Student: The target is a plasmid stabilization system protein from Acidicapsa dinghuensis, possibly a single domain: MRIRWLRQALRTLDEEATYIAADDKTAARLVVGRILEAVERLSEQPGAGRPGRVPGTRELVVRNTRYILPYRVRGDTIEILRVFHASRRPPKRW

The starting binder is an antibody Fv: VH: DVQLQESGPSLVKPSQTLSLTCSVTGDSLTYVVWSWIRKFPGNRLEYMGFVIYLGFYLYNPSLKSRISITRDTSKNQYYLDLNSVTTEDTATYYCANKSSAYWGQGTLVTVSA VL: DIVLTQSPATLSVTPGNSVSLSCRASQSIDTSLHWYQQKSHESPRLLIKYASSLLSGIPSRFSGSGSGTDFTLSINSVETEDFGMYFCQQSVQFPTTFGGGTKLEIK

In silico complex, binder last:
């Protein structure tokens, strides 16, 4: 399946990566790498995430990080909605 | 689908900066991660680094501080600058997406006096 | 960095015979191992993702297997168009790294 990053998902990826890198560039490298790998695996296994807390979405927990990837499947495309820190309260919609 | 095309000089003198452009056509939203890979004589491949949407980047530590990858989203282009080159930087340079499913055709850059 | 060791360095084969190419990782990479083919004067072509997932348009005579540290690319009944270089790549850890390659050549 194809991967499409929504603009806000790209923004949150960059913001979280930059936030981590301000204190620990090695940690930022590891976290970004894990997020990007998880998205690539999702193209092979679109059902790997759990049903999302927002209706119509799914959520993938990125192993060895505190991040969740809310996403949805639209035809042959997986849309990445956000890069979301698991300690935050999810919004009513993405 | 996405097409990638490298452009730039084929010959660079030692100590100068090697500068290449990757032009991207097709669905750019699918390819958020812009990367450079090079192949040395003798078939060794090295992943040089990448840049993402708002400018976060990771570079291979083997390149130390010599590398810069930048982008111009209005032109759908991204760039490689490698400064202080030596003959050991002679290689074929490829632009590619992070998944490495889409590669440019490659451009040979020779570093020679 | 994760080192990928490919063997053999060169494999000579008569078309119609089957071959197996090996890639070994210096540490476990689960199934995050990908296979590329590169013919002379061409860019690398992705054949297999995640050890065993064949890309669309790649002939079914190609298959991959393995997990952890030991991986195999198999070509059943090699055709003349299959000669060239084969590389493995790991994607679990930045920088992503490639094996040194196996040259598949006509015997």
């Amino acid at each position: 399946m194809r991967i499409r990053w929504l603009r806000q998902a790209l923004r949150t990826l960059d913001e979280e990566a930059t936030y981590i890198a301000a204190d620990d560039k090695t940690a930022a490298r590891l976290v970004v790498g894990r997020i990007l790998e998880a998205v690539e695996r999702l193209s092979e296994q679109p059902g790997a995430g759990r049903p999302g807390r927002v209706p119509g979405t799914r959520e993938l927990v990125v192993r060895n990080t505190r991040y969740i990837l809310p996403y949805r499947v639209r035809g042959d495309t997986i849309e990445i909605l956000r890069v979301f820190h698991a300690s935050r309260r999810p919004p009513k919609r993405w | 689908d996405v097409q990638l095309q490298e452009s730039g000089p084929s010959l660079v003198k030692p100590s100068q900066t090697l500068s290449l452009t990757c032009s991207v056509t097709g669905d750019s939203l699918t390819y958020v991660v812009w990367s450079w890979i090079r192949k040395f004589p003798g078939n060794r491949l090295e992943y040089m680094g990448f840049v993402i949407y708002l400018g976060f980047y990771l570079y291979n530590p083997s390149l130390k501080s010599r590398i810069s990858i930048t982008r111009d989203t209005s032109k759908n282009q991204y760039y490689l600058d490698l400064n202080s080159v030596t003959t050991e930087d002679t290689a074929t340079y490829y632009c590619a997406n992070k998944s490495s499913a889409y590669w440019g055709q490659g451009t040979l850059v020779t570093v020679s006096a | 960095d994760i080192v990928l060791t490919q063997s053999p360095a060169t494999l000579s084969v008569t078309p119609g015979n089957s071959v197996s190419l090996s890639c070994r990782a210096s540490q476990s990479i689960d199934t995050s191992l990908h296979w590329y083919q590169q013919k002379s004067h061409e860019s690398p072509r992705l054949l297999i993702k995640y050890a065993s997932s064949l890309l669309s348009g790649i002939p079914s005579r190609f298959s991959g297997s393995g997990s952890g540290t030991d991986f195999t690319l198999s070509i059943n009944s090699v055709e003349t168009e299959d000669f060239g270089m084969y590389f493995c790549q790991q994607s679990v850890q930045f920088p992503t790294t490639f094996g040194g390659g196996t040259k598949l050549e006509i015997k």

Where do they meet?

Tutor: All structures and binding outcomes here are computed, not measured. Numbering is sequential along each chain; binder residues are marked heavy or light, and unmarked residues are the target's.

The site is mostly helical. The heavy chain covers a hydrophobic patch of Leu10, Leu13, Val32 and Leu36, along with nearby Trp5 and Asp14. The light chain meets a charged stretch containing Glu37, Glu40, Arg41 and Glu44.

Student: What does the first trial, heavy Leu54→Glu/Phe56→Tyr in CDR-H2, do?

Tutor: Predicted affinity falls, so the starting design stays. Heavy Leu54 lay against Arg11 and Asp14, and heavy Phe56 against Ala17, Ala28 and Val32. Glutamate may be repelled by Asp14, but the variant cannot be placed reliably, so its contacts are unknown.

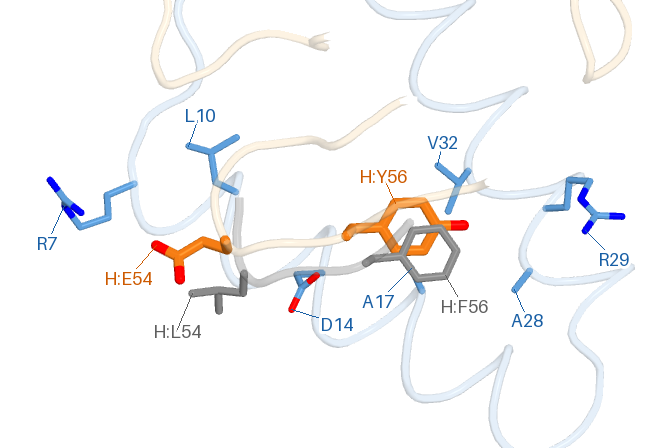
Heavy Leu54→Glu/Phe56→Tyr overlaid on the starting pose near Asp14, Ala17 and Val32, with old side chains gray, new ones orange and target residues blue. Dashes in these pictures mark polar contacts in a single prediction; the text goes by what most predictions agree on, which may be fewer bonds.

Student: And heavy Phe56→Tyr/light Phe94→Leu?

Tutor: Computed binding goes up sharply, making this the best design so far. Heavy Tyr56 keeps the backbone hydrogen bond to Asp14 and trades Ala28 for Ala21. In CDR-L3, light Leu94 reaches Val32 and Gly33, beyond the existing contact with Arg29. A branched side chain may fit that helix more closely than a flat ring, though either mutation could be responsible.

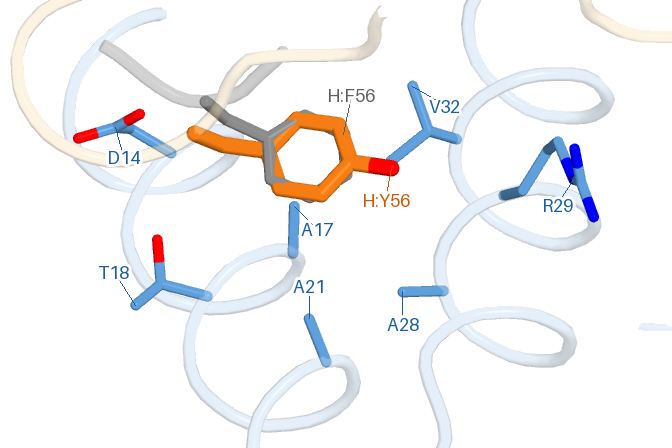
Heavy Phe56→Tyr near Asp14, Ala17, Ala21 and Val32.

Student: What about heavy Lys98→Tyr/light Ser53→Thr?

Tutor: The predicted effect is positive, and both carry forward. In CDR-H3, heavy Lys98 only grazed Leu36, whereas tyrosine rests against it, plausibly a better partner for a hydrophobic residue. In CDR-L2, light Thr53 packs against Glu44, where serine made a hydrogen bond.

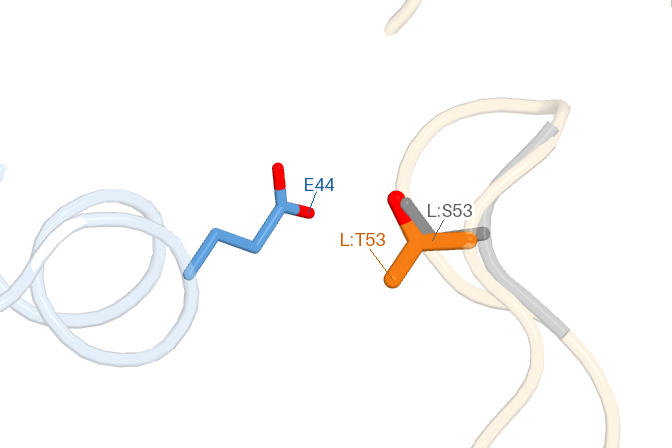
Light Ser53→Thr beside Glu44.

Student: How does heavy Thr30→Ile/Ile52→Leu compare?

Tutor: Predicted affinity is about the same, so neither is kept. Heavy residue 30, in CDR-H1, moves from Arg7 to Arg4. Heavy Leu52 holds Leu13 and Asp14 but releases Leu10 and Val32; new contacts from heavy Leu54 may compensate.

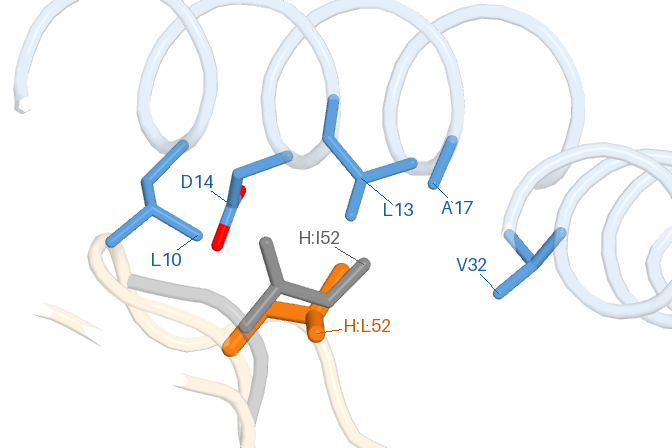
Heavy Ile52→Leu among Leu10, Leu13, Asp14 and Val32.

Student: What happens with heavy Tyr56→Phe/light Ser91→Glu?

Tutor: It is a poorer predicted binder and is set aside. Light Ser91 hydrogen-bonded to Glu37; glutamate instead forms a salt bridge with Arg29, and the pose shifts, perhaps to separate the two acids. Heavy Phe56 gains Thr18 but loses Val32.

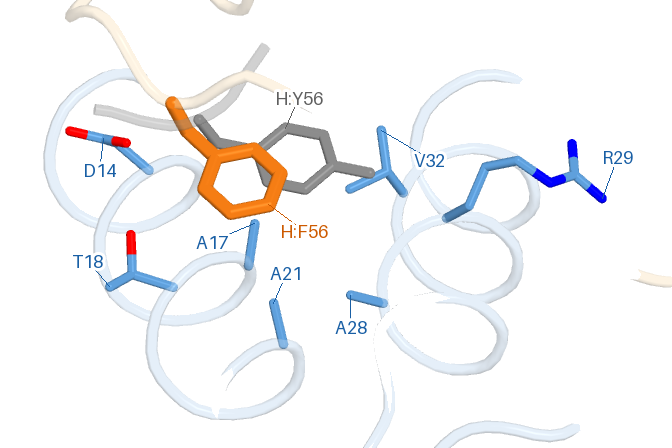
Heavy Tyr56→Phe near Asp14, Thr18, Ala21 and Val32.

Student: And heavy Leu29→Phe/light Ser32→Thr, in the first CDR of each chain?

Tutor: Computed binding goes down, and neither stays. Heavy Leu29 hardly reached Leu10, while phenylalanine lies against Arg4. Light Thr32 keeps the hydrogen bond to Arg41 but merely touches Glu37, which serine also bonded. Heavy Ile52 loses Leu10 and Val32 too, so the cost could arise in either chain.

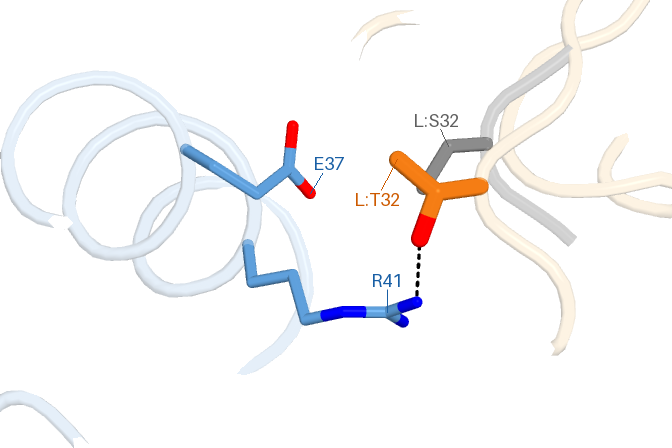
Light Ser32→Thr beside Glu37 and Arg41.

Student: What comes of heavy Val32→Leu/light Lys49→Gln?

Tutor: The predicted effect is negative, so both are dropped. Heavy residue 32 makes little contact either way. Light Lys49, a framework residue, hydrogen-bonded to Ser43, which glutamine only brushes. Light Tyr50 and light Ser91 also lose their bonds to Glu37, suggesting a loosened polar network.

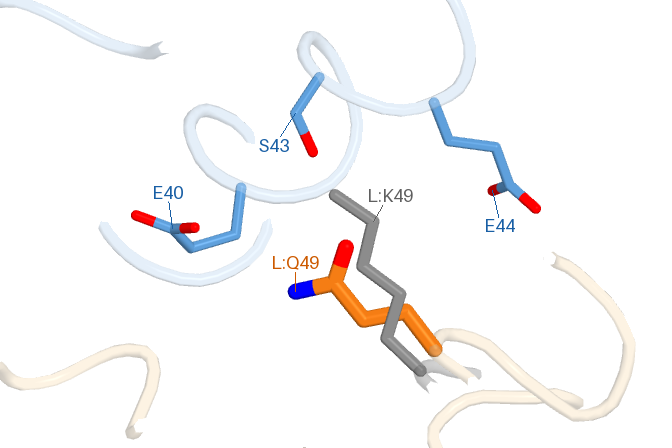
Light Lys49→Gln near Glu40, Ser43 and Glu44.

Student: How about heavy Gly55→Lys/light Ser32→Thr?

Tutor: Computed binding holds level, and the pair is not adopted. Heavy Lys55 preserves the backbone bond to Asp14 and adds contact with Thr18. Light Thr32 again lacks the Glu37 bond, so that loss appears tolerable, at least in this pairing.

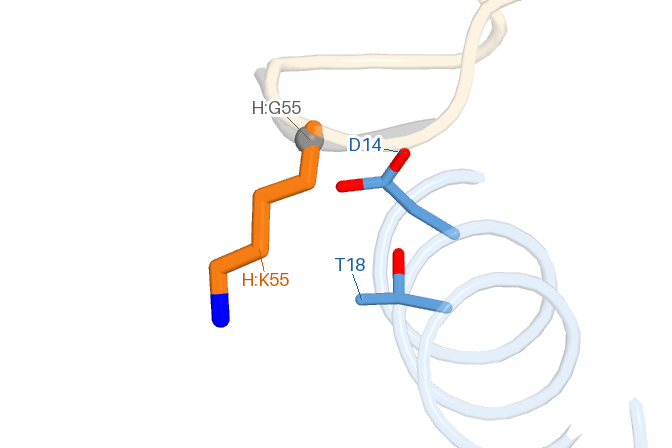
Heavy Gly55→Lys beside Asp14 and Thr18.

Student: What does heavy Leu29→Phe/light Leu94→Gly give?

Tutor: A far poorer predicted binder, which is discarded. Light Leu94 covered Arg29, Val32 and Gly33 and made a backbone hydrogen bond to Arg29; glycine leaves only a faint touch on Arg29. Heavy Phe29 just skims Arg4 and Trp5. Removing the leucine side chain probably uncovers useful surface, although the phenylalanine may contribute.

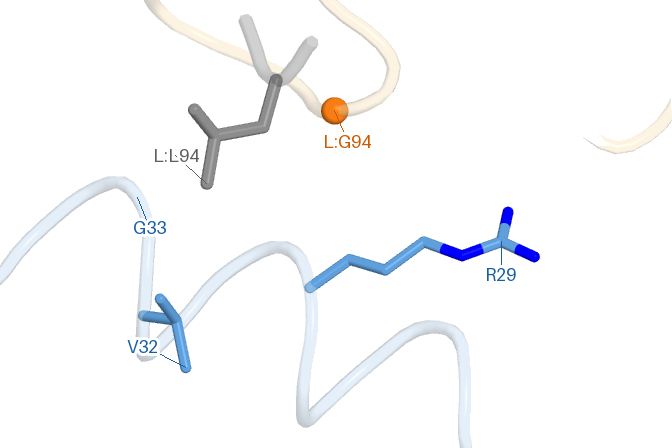
Light Leu94→Gly near Arg29, Val32 and Gly33.

Student: And the trial of heavy Tyr53→Ser/light Tyr50→Arg?

Tutor: Predicted affinity falls steeply, so both tyrosines stay. Heavy Tyr53 spread across Arg7, Leu10, Arg11 and Asp14, while serine scarcely reaches Leu10. Light Tyr50 lay along the charged stretch and hydrogen-bonded to Glu37. Arginine forms salt bridges with Glu37 and Glu44 but brings positive charge close to Arg41. Lost ring packing and repulsion may together outweigh those bridges.

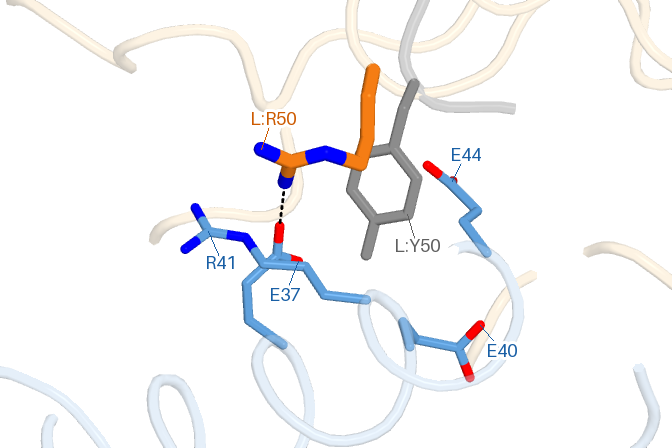
Light Tyr50→Arg among Glu37, Glu40, Arg41 and Glu44.

Student: What follows from heavy Tyr31→Phe/Tyr98→Arg?

Tutor: The predicted effect is strongly negative, and neither is retained. Heavy Tyr31 ran along Arg4, Trp5 and Leu6, bonding backbone to backbone with Trp5. Phenylalanine moves to Arg7 and Leu10 without that bond. Heavy Arg98 gives up Leu36 and hardly meets Glu40. Either loss could matter.

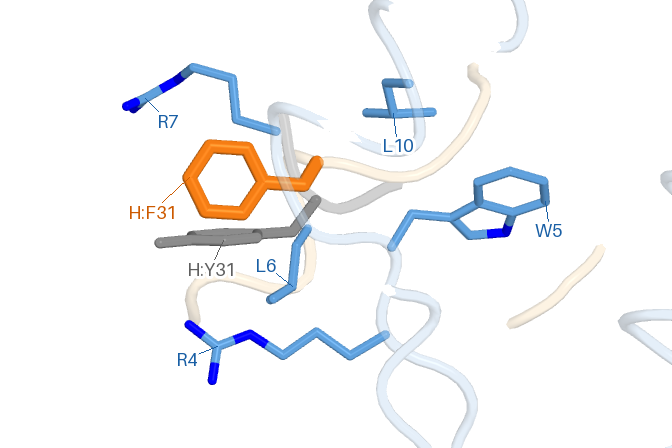
Heavy Tyr31→Phe near Arg4, Trp5, Arg7 and Leu10.

Student: What about heavy Tyr31→Pro/Gly55→Arg?

Tutor: The predicted effect is neutral, leaving the best design so far in place. Heavy Pro31 keeps the backbone bond with Trp5 and touches Trp5, Leu6, Arg7 and Leu10, suggesting that an aromatic ring is dispensable there. Heavy Arg55, like lysine, retains the Asp14 bond and reaches Thr18.

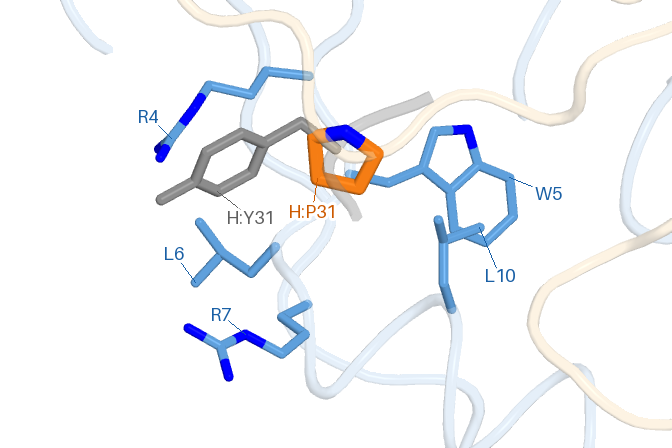
Heavy Tyr31→Pro near Trp5, Leu6, Arg7 and Leu10.

Student: How does heavy Tyr56→Phe/light Leu94→Lys fare?

Tutor: Computed binding goes down, so it is not kept. Heavy Phe56 preserves most of tyrosine's contacts and adds Ala28. Light Lys94 retains only Gly33, losing Arg29 and Val32. A positive side chain probably suits a spot between arginine and valine poorly, but its effect is not isolated.

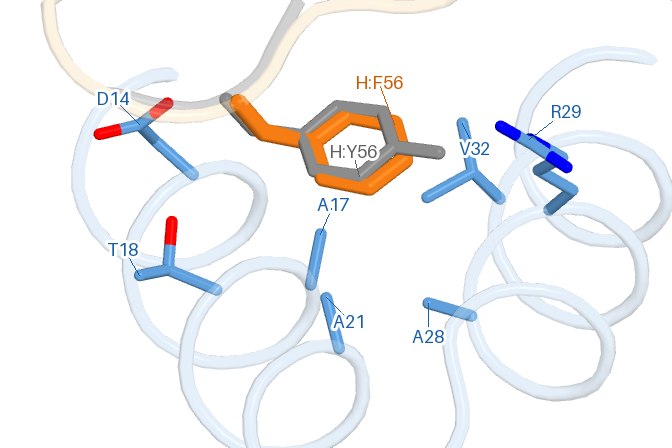
Heavy Tyr56→Phe near Ala17, Ala21, Ala28 and Val32.

Student: And heavy Gly55→Thr/Tyr98→Phe?

Tutor: Predicted affinity is essentially unchanged, and neither carries forward. Heavy Phe98 rests on Leu36 as tyrosine did, implying that the ring matters more than the hydroxyl. Heavy Thr55 adds hydrogen bonds to Asp14 and Thr18; the contacts do not explain why these bring no gain.

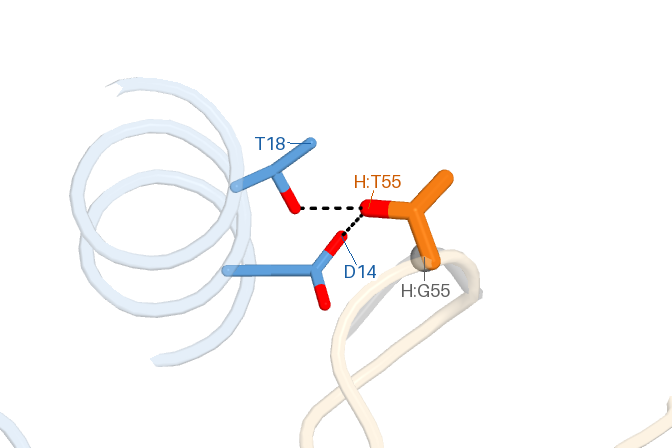
Heavy Gly55→Thr beside Asp14 and Thr18.

Student: What does heavy Tyr31→Ser/Val32→Ala do?

Tutor: Predicted affinity rises, and this becomes the best design so far. Heavy Ser31 keeps Arg4 and the backbone bond with Trp5 while shedding other packing. Heavy Ala32, like valine, only brushes Trp5 and Leu10. Elsewhere, heavy Tyr53 gains a hydrogen bond to Arg7 and heavy Tyr56 a backbone bond to Thr18, though light Lys49 loses its bond to Ser43. Smaller CDR-H1 side chains may let neighbouring loops settle more favorably.

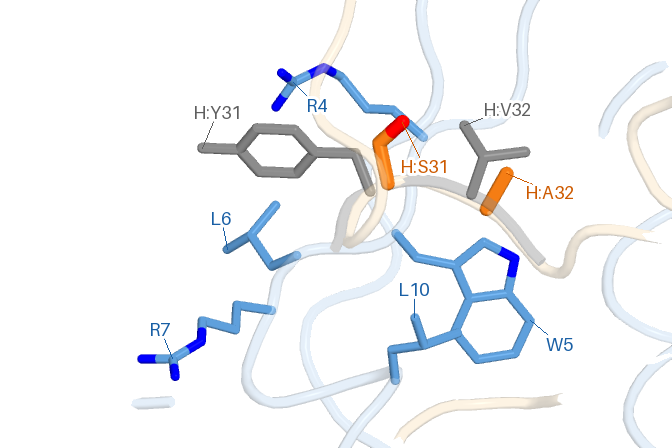
Heavy Tyr31→Ser/Val32→Ala near Arg4, Trp5 and Leu10.

Student: How about heavy Tyr102→Trp/light Lys49→Arg?

Tutor: It is a comparable predicted binder and is not adopted. In CDR-H3, heavy Trp102 lies against Arg2, which tyrosine only grazed. Light Arg49 keeps lysine's salt bridge with Glu40 and adds hydrogen bonds to Ser43 and the Glu40 backbone. These additions may be too exposed to water to count for much.

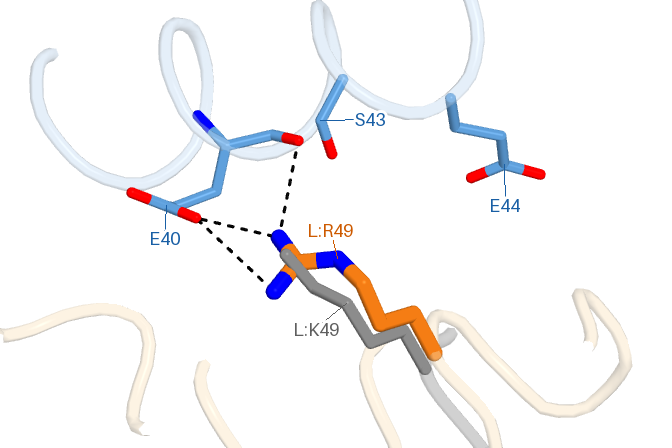
Light Lys49→Arg near Glu40, Ser43 and Glu44.

Student: And heavy Ile52→Leu/Gly55→Ser?

Tutor: Computed binding stays about level, so neither is kept. Heavy Leu52 exchanges Leu10 for Val32 while holding Leu13 and Asp14, apparently an even hydrophobic trade. Heavy Ser55 maintains the backbone bond to Asp14 and touches Thr18, while heavy Tyr56 loses its bond to Thr18.

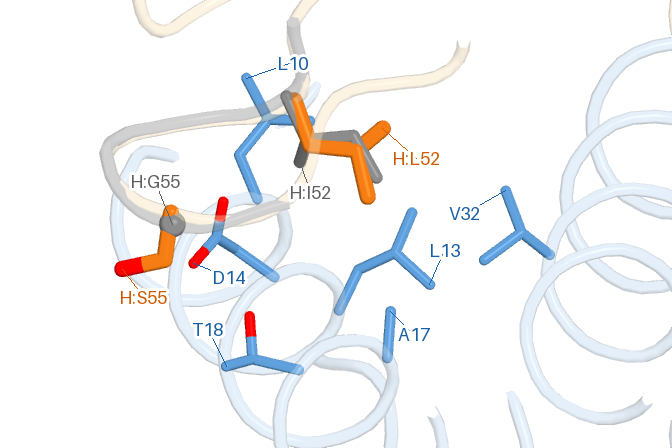
Heavy Ile52→Leu/Gly55→Ser near Leu10, Asp14, Thr18 and Val32.

Student: Which design is best overall?

Tutor: The one carrying heavy Tyr31→Ser/Val32→Ala/Phe56→Tyr/Lys98→Tyr and light Ser53→Thr/Phe94→Leu. It is a far better predicted binder than the start, with a confidently modelled interface.

Its sequence is: VH: DVQLQESGPSLVKPSQTLSLTCSVTGDSLTSAVWSWIRKFPGNRLEYMGFVIYLGYYLYNPSLKSRISITRDTSKNQYYLDLNSVTTEDTATYYCANYSSAYWGQGTLVTVSA VL: DIVLTQSPATLSVTPGNSVSLSCRASQSIDTSLHWYQQKSHESPRLLIKYASTLLSGIPSRFSGSGSGTDFTLSINSVETEDFGMYFCQQSVQLPTTFGGGTKLEIK

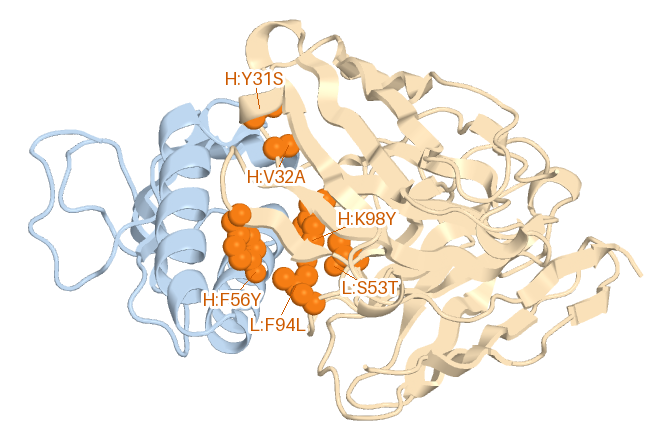
The whole final complex, with the target pale blue, the binder pale orange and side chains that differ from the start as orange spheres.

Student: What does this target want from a binder?

Tutor: Mutations came in pairs, so preferences at single positions are inferences. Over the hydrophobic patch and its borders, the predictions favor leucine at light 94, an aromatic ring at heavy 98, isoleucine or leucine at heavy 52, and tyrosines at heavy 53 and 56. Heavy Phe50, never varied, also covers Val32 and Leu36.

They favor preserving the backbone hydrogen bonds from CDR-H2 to Asp14 and from heavy 31 to Trp5, with small side chains at heavy 31 and 32. Heavy 55 accepts several polar or positive replacements without benefit.

Along the charged stretch, they favor neutral hydroxyl-bearing residues, namely light Thr31, light Ser32, light Tyr50, light Thr53 and light Ser91, plus lysine or arginine at light 49.

The predictions argue against glutamate near Asp14 or Glu37, arginine beside Arg41 or at heavy 98, glycine or lysine at light 94, serine at heavy 53, and phenylalanine at heavy 29 or 31. Extra hydrogen bonds and salt bridges do not reliably raise predicted affinity, and are best sought with the packing left intact.